Single-residue edits to a minibinder against a bacterial resolvase/invertase-type recombinase

The target was a bacterial resolvase/invertase-type recombinase catalytic domain-containing protein.

Target sequence: MCSNVKSFEVGLLVHPAVMFMNSNKSESNIRQIIQQNRQKCSLAGIALMNETIVNKGPNRDIDRDAVNMLINHLITGQYDTVVVENMDDITADESDLEEFMYDAANIGVGFFELSTMQYHMYDTTKCPADRERPIWGGSKCC

Starting binder sequence: PPPPLTPEQERQRREAVRQLRRGAFRTGARLKAAGPDEDLAAIAREGVADFRAIAARYGVRPDDNDDYREFLEQFEIALEAFIARR

Predicted starting complex, target first:
């Protein structure tokens, strides 16, 4: 876990959320898992707003259609939370994951990880390890 | 079938994707921070122009990159939907 990520258990707050899932299982197994994950979210006070974004295939490269679809939801929607089973469903690349979490936090978006039942929010007062200094725009990092 | 990228081409692709992702989030941040007097359509148009300028700087073209083409299409559709939400 990167030291710039704050993690804590989710309280009773209601959070509008979109779920993102990376899985190579059958369609029927995926539907069962989605239903189970929706139940976990309901118990945690997470309000899932749309259908789950499901990606099949490898998860190392962040440049995937499903991740791009997630990005477009976050920049245009009213979500404050992305729900994942595990954080590496987004990408197994630690550097890209850190930067993704940083960018999401800058638009007010954190992550709820079902495998740990923990909420993760990047501390935007810190700079990701691999991020170049901001040239222009809304970043406050280094 | 297209040949695999060289390690150097792969590094360039990853850097281009990183900069395009940063640009998209920058536009998102501008839209969400916009005050009531700010022109959302102008912010979105500037965001699309910025996205395309980054792609051009890194030599990323729609004809050569399916992931870029799809992301750009989804990005423009999402921004148009955001603007139309009134």
């Amino acid at each position: 876990m990167c030291s710039n990520v704050k993690s804590f258990e989710v309280g009773l707050l209601v959070h509008p959320a979109v779920m993102f899932m990376n899985s190579n299982k059958s369609e029927s197994n995926i539907r069962q898992i989605i239903q189970q994950n929706r139940q976990k979210c309901s118990l945690a006070g997470i309000a899932l707003m749309n259908e789950t974004i499901v990606n099949k295939g490898p998860n190392r490269d962040i440049d995937r259609d499903a991740v791009n679809m997630l990005i477009n939801h976050l920049i245009t929607g009213q979500y404050d939370t992305v729900v994942v089973e595990n954080m590496d469903d987004i990408t197994a690349d630690e550097s890209d994951l850190e930067e993704f979490m940083y960018d999401a936090a800058n638009i007010g978006v954190g992550f709820f990880e079902l495998s740990t039942m923990q909420y993760h929010m990047y501390d935007t007062t810190k700079c990701p390890a691999d991020r170049e200094r901001p040239i222009w725009g809304g970043s406050k990092c280094c | 079938p297209p040949p695999p990228l060289t390690p150097e081409q792969e590094r360039q692709r990853r850097e281009a994707v990183r900069q395009l992702r940063r640009g998209a989030f920058r536009t998102g941040a501008r839209l969400k921070a916009a005050g009531p007097d700010e022109d959302l359509a102008a912010i979105a148009r500037e965001g699309v122009a910025d996205f395309r300028a980054i792609a051009a700087r890194y030599g990323v073209r729609p004809d050569d990159n399916d992931d870029y083409r799809e992301f750009l299409e989804q990005f423009e559709i999402a921004l148009e939907a955001f603007i139309a939400r009134r």

All structures and binding effects described here were computed, and would need to be confirmed by experiment.

According to the prediction, changing binder Ala29 to Tyr gave better binding than the starting design, which served as the initial baseline. In helix 1, the alanine had only grazed target Ile107, whereas the tyrosine lay against target Trp136. The added aromatic contact may have helped, although salt bridges elsewhere also shifted: binder Arg21 gained one to target Asp63, and binder Arg18 lost one to target Asp96. This candidate became the baseline.

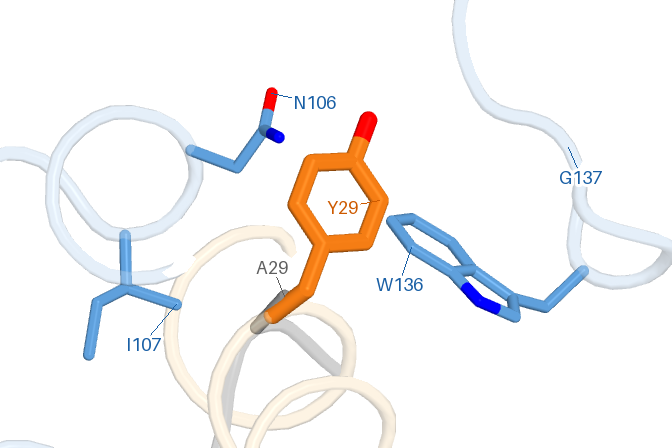
Binder Ala29 to Tyr, with the old side chain in gray, the new one in orange, and target Asn106, Ile107, Trp136 and Gly137 in blue. The close-ups each come from a single predicted structure, whose polar contacts are dashed; some don't hold up in repeat predictions, and the text doesn't count them.

For the Ile54 to Val candidate, predicted affinity stayed level with the baseline. Neither side chain at this helix 2 position made lasting contact with the target, which probably explained why removing a methyl group mattered little. Ile54 was retained.

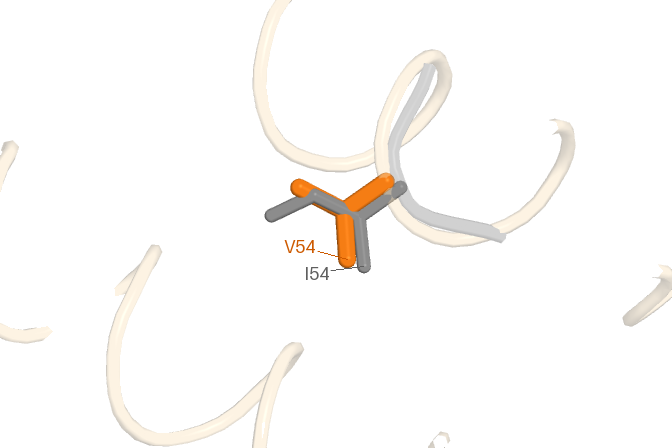
Binder Ile54 to Val, with no target residue near enough to be shown.

The Arg26 to Phe candidate was predicted to bind much as the baseline did. Both residues rested against target Trp136 from helix 1, suggesting that either an arginine or an aromatic ring could cover the indole. An added contact between binder Phe25 and target Ala104 brought no evident benefit, and the edit was not kept.

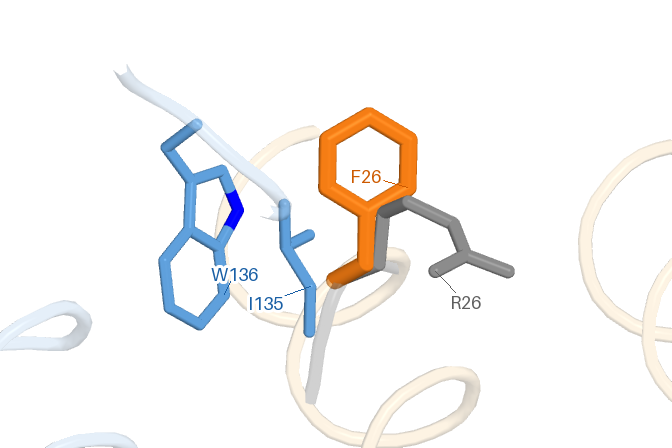
Binder Arg26 to Phe, with target Ile135 and Trp136.

As modelled, the Arg26 to Tyr candidate bound no differently from the baseline. Tyrosine preserved this position's contact with target Trp136, while binder Tyr29 lost its own contact with that residue. Arg26 stayed in place.

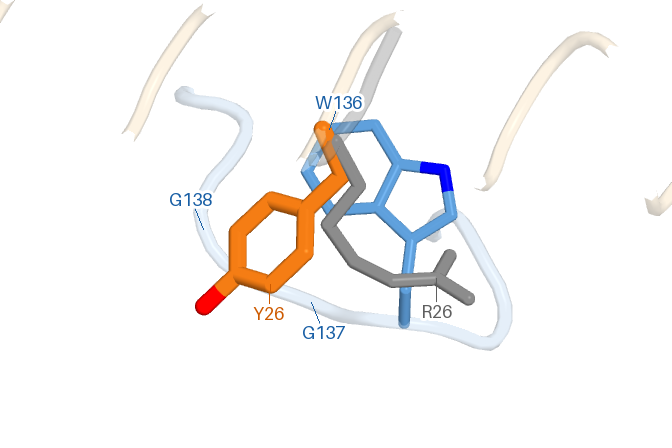
Binder Arg26 to Tyr, with target Trp136, Gly137 and Gly138.

With Phe82 changed to Tyr, computed affinity remained about the same. Either ring in helix 3 sat against target Thr76, and the added hydroxyl found no new partner. The baseline was unchanged.

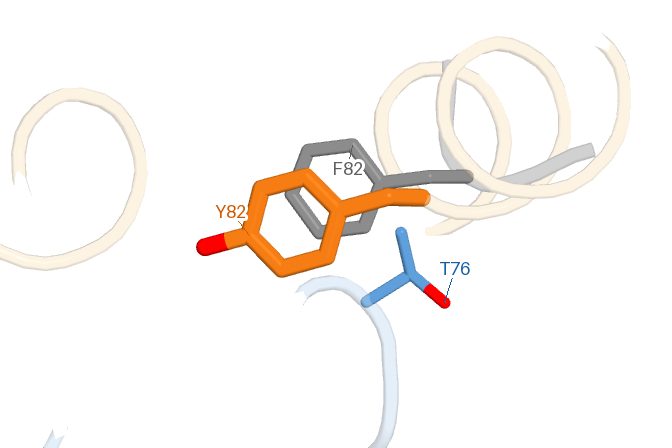
Binder Phe82 to Tyr, beside target Thr76.

The Gly28 to Ile candidate was predicted to be a far weaker binder than the baseline. The helix 1 glycine had made only glancing contact with target Ile75 and Ile107. With isoleucine, the complex could not be modelled reliably, so no new contacts could be assigned. A plausible inference was that the branched side chain did not fit where the helix passed close to the target. The edit was rejected.

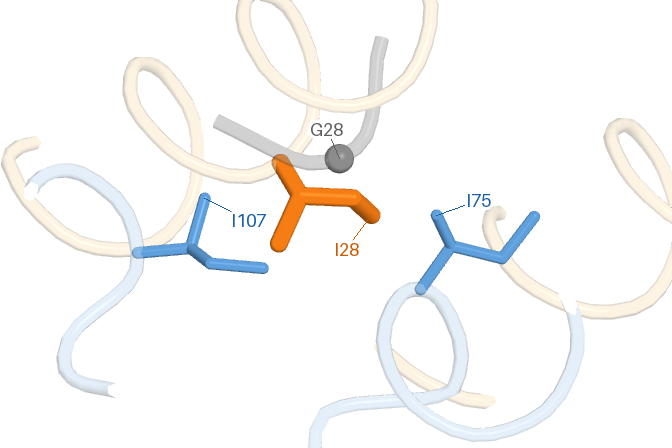
Binder Gly28 to Ile, with target Ile75 and Ile107.

According to the prediction, the Glu70 to Tyr candidate bound about as well as the baseline. The helix 3 glutamate had placed a negative charge near target Asp65, and the neutral tyrosine packed against that aspartate instead. Relieving the repulsion in this way was apparently not enough, and the edit was set aside.

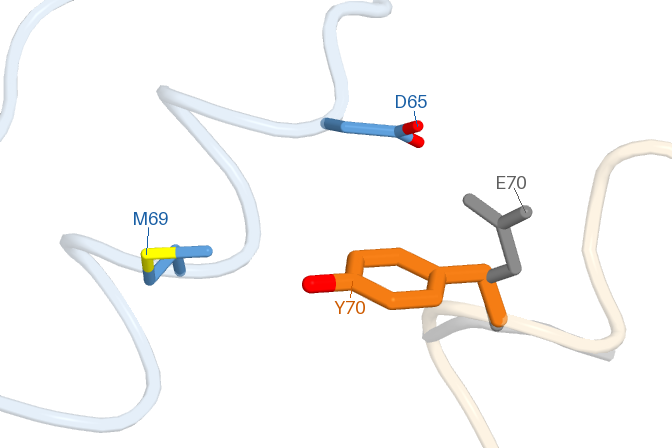
Binder Glu70 to Tyr, with target Asp65 and Met69.

For the Glu70 to Arg candidate, predicted affinity rose above the baseline. Arginine lay against target Asp65 and turned the like-charge pairing into a salt bridge, although binder Arg14 lost its bridge to target Asp61. Since tyrosine had also removed the acid and touched Asp65 without benefit, the positive charge was the likely source of the gain. This candidate became the baseline.

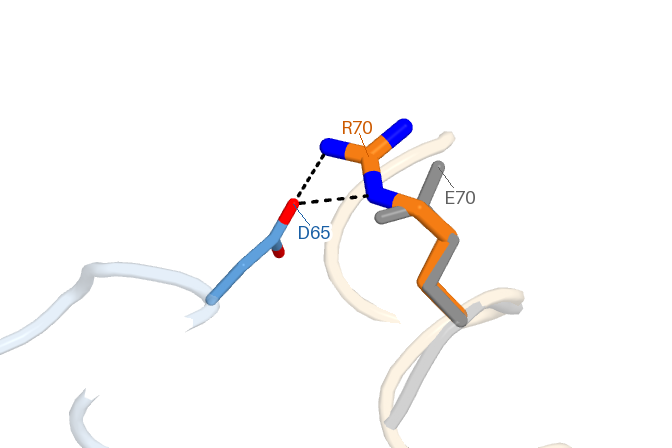
Binder Glu70 to Arg, beside target Asp65.

The Val17 to Leu candidate was comparable to the baseline in modelled binding. Both aliphatic residues met target Asp63 from helix 1, so the longer one reached nothing new. Nearby, binder Arg13 lost its salt bridge to Asp63, and target Arg131 no longer packed with binder Arg22 but lay near the like charge of binder Arg18. Val17 was retained.

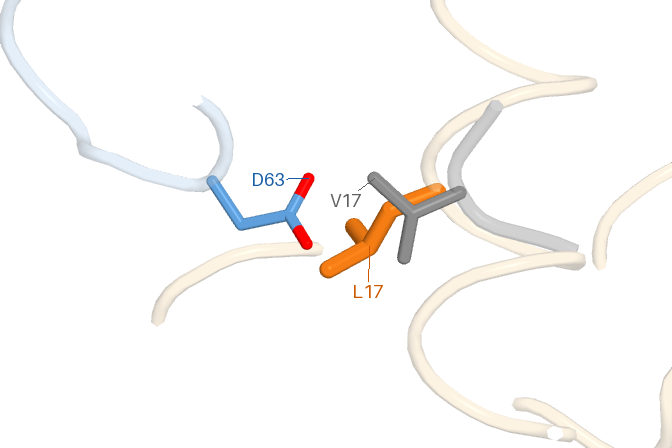
Binder Val17 to Leu, beside target Asp63.

In the prediction, changing Ala78 to Tyr made no clear difference to binding. The helix 3 alanine had touched target Asn72, and tyrosine kept that contact while also packing against and hydrogen bonding to target His73. The contacts did not explain why these additions brought no gain. The edit was not carried forward.

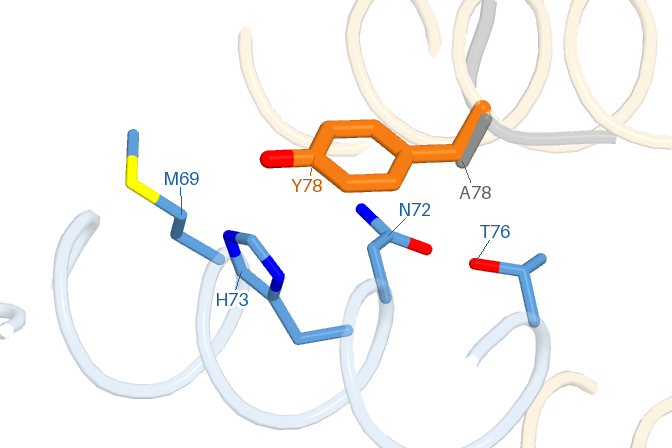
Binder Ala78 to Tyr, with target Met69, Asn72, His73 and Thr76.

For the Asp67 to Met candidate, computed affinity increased relative to the baseline. The helix 3 aspartate had sat near the like charge of target Asp65, whereas methionine lay along target Asp63, Arg64 and Asp65. A flexible, neutral side chain probably suited this acidic loop by removing repulsion and adding packing, though the two effects were not separated. Binder Arg70 lost its packing against Asp65 but kept the salt bridge, and binder Arg85 lost a hydrogen bond to the backbone of target Thr76. Met67 joined Tyr29 and Arg70 in the baseline.

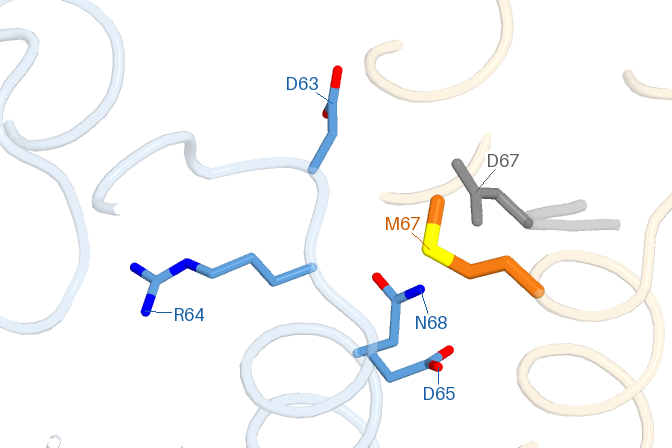
Binder Asp67 to Met, with target Asp63, Arg64, Asp65 and Asn68.

The Phe75 to Val candidate was expected to be a much weaker binder than the baseline. The helix 3 phenylalanine had pressed against target Ile75, while valine scarcely reached that residue or target Asn72. Lost hydrophobic packing was the likely cause, and a new salt bridge between binder Arg21 and target Glu99 did not compensate. Phe75 was retained.

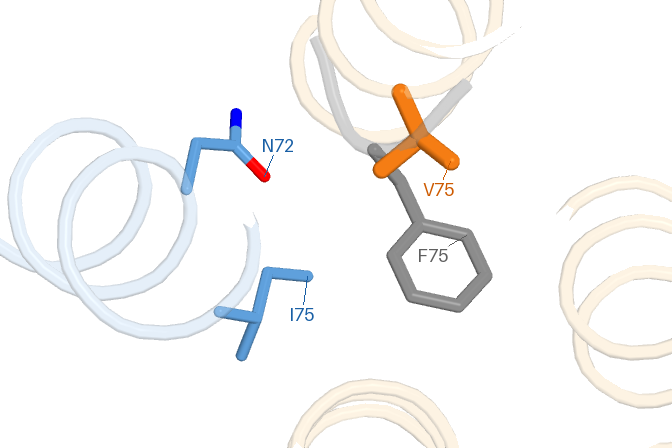
Binder Phe75 to Val, with target Asn72 and Ile75.

According to the prediction, the Phe25 to Tyr candidate bound far worse than the baseline. The helix 1 phenylalanine had occupied a largely hydrophobic site formed by target Ile71, Phe100, Asp103, Ala104 and Ile107. Tyrosine lost contact with Phe100 and Ala104 and met target Ile75 and Trp136 instead, suggesting that the site could not accommodate the hydroxyl and the ring was displaced. New contacts from binder Arg21 to target Val67, Asn68 and the Ile62 backbone did not offset the change. The edit was rejected.

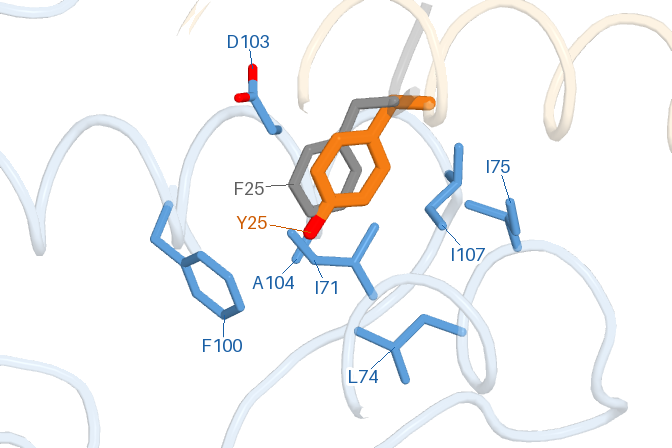
Binder Phe25 to Tyr, with target Ile71, Leu74, Ile75, Phe100, Asp103, Ala104 and Ile107.

When Tyr29 was returned to Ala, predicted affinity held level with the baseline. In this baseline the tyrosine lay against target Asn106 and Gly137 rather than Trp136, and alanine only brushed target Asn106 and Ile107. The earlier advantage of tyrosine may therefore have depended on the surrounding sequence or on the exact pose. With no gain from reverting, Tyr29 was kept.

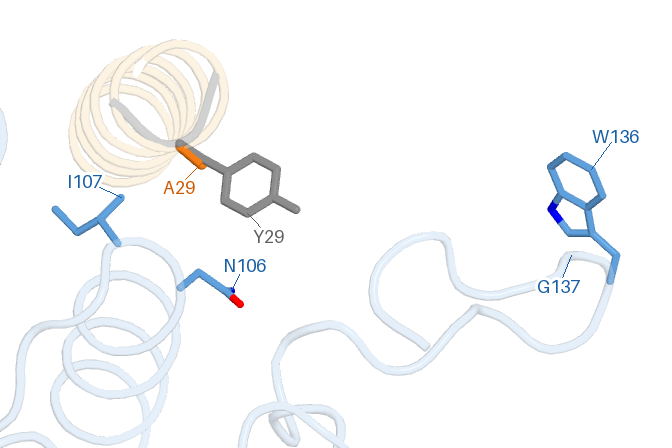
Binder Tyr29 to Ala, with target Asn106, Ile107, Trp136 and Gly137.

The Arg22 to Lys candidate was no different from the baseline in computed binding. The helix 1 arginine had formed a salt bridge with target Glu99 while lying against the like-charged target Arg131. Lysine kept that bridge, added one to target Asp103 and avoided Arg131. These seemingly favorable changes left the level outcome unexplained, and Arg22 was retained.

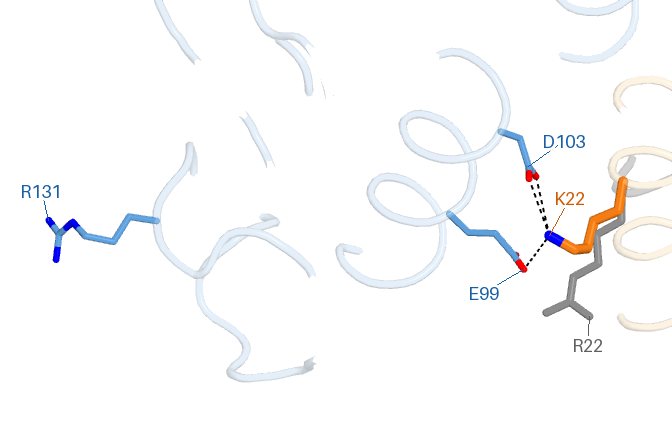
Binder Arg22 to Lys, with target Glu99, Asp103 and Arg131.

As modelled, the Arg26 to Ile candidate bound about as well as the baseline. Isoleucine contacted target Trp136, as arginine, phenylalanine and tyrosine had, which suggested a tolerant position. Polar contacts rearranged elsewhere: binder Arg22 moved from target Glu99 and Arg131 to target Asp103, while target Asp63 lost its salt bridge with binder Arg21 and gained a hydrogen bond from binder Tyr68. The edit was not adopted.

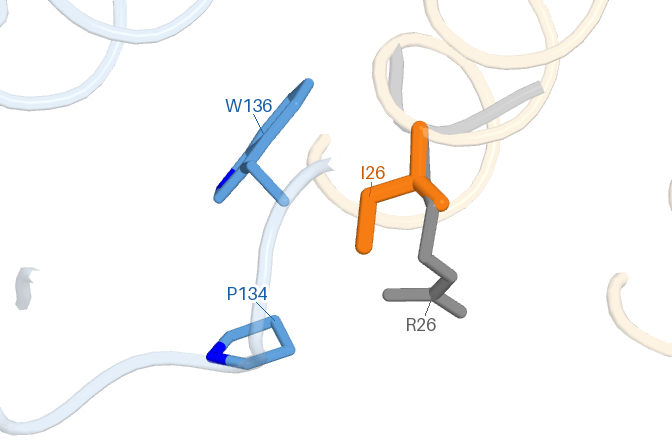
Binder Arg26 to Ile, with target Pro134 and Trp136.

The best design overall combined Ala29 to Tyr, Asp67 to Met and Glu70 to Arg. It was predicted to bind far better than the starting design, and its interface was modelled with confidence.

Final binder sequence: PPPPLTPEQERQRREAVRQLRRGAFRTGYRLKAAGPDEDLAAIAREGVADFRAIAARYGVRPDDNDMYRRFLEQFEIALEAFIARR

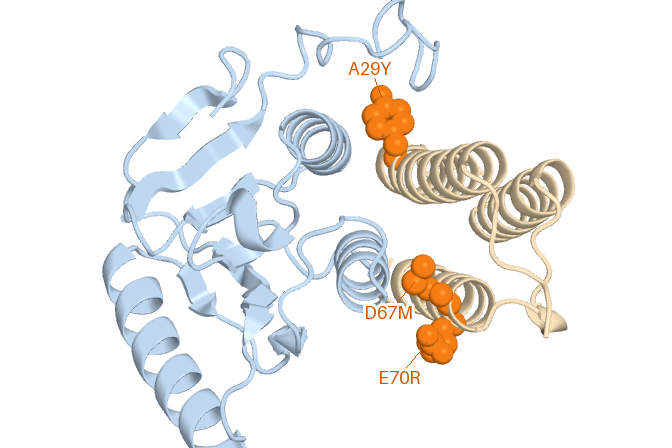
The whole final complex, with the target in pale blue, the binder in pale orange, and the edited side chains Tyr29, Met67 and Arg70 as orange spheres.

Taken together, the predictions favored a binder that fitted closely against the hydrophobic surface around target Ile71, Ile75, Phe100 and Ile107. This called for phenylalanine at binder positions 25 and 75 and glycine at 28. The changes to avoid were a ring hydroxyl at 25, a short side chain such as valine at 75, and a bulky one such as isoleucine at 28, each of which carried a large predicted penalty.

Along the acidic loop from target Asp61 to Asp65, the predictions favored replacing the binder's own acids, with neutral methionine at 67 and positively charged arginine at 70. Binder arginines 13, 14, 18, 21 and 22 supplied further salt bridges to this loop or to target Glu99, and lysine served equally at 22. Tyrosine at binder position 29 was favored in the starting design but appeared dispensable later, while positions 17, 26, 54, 78 and 82 accepted the alternatives tried without a clear change in predicted binding.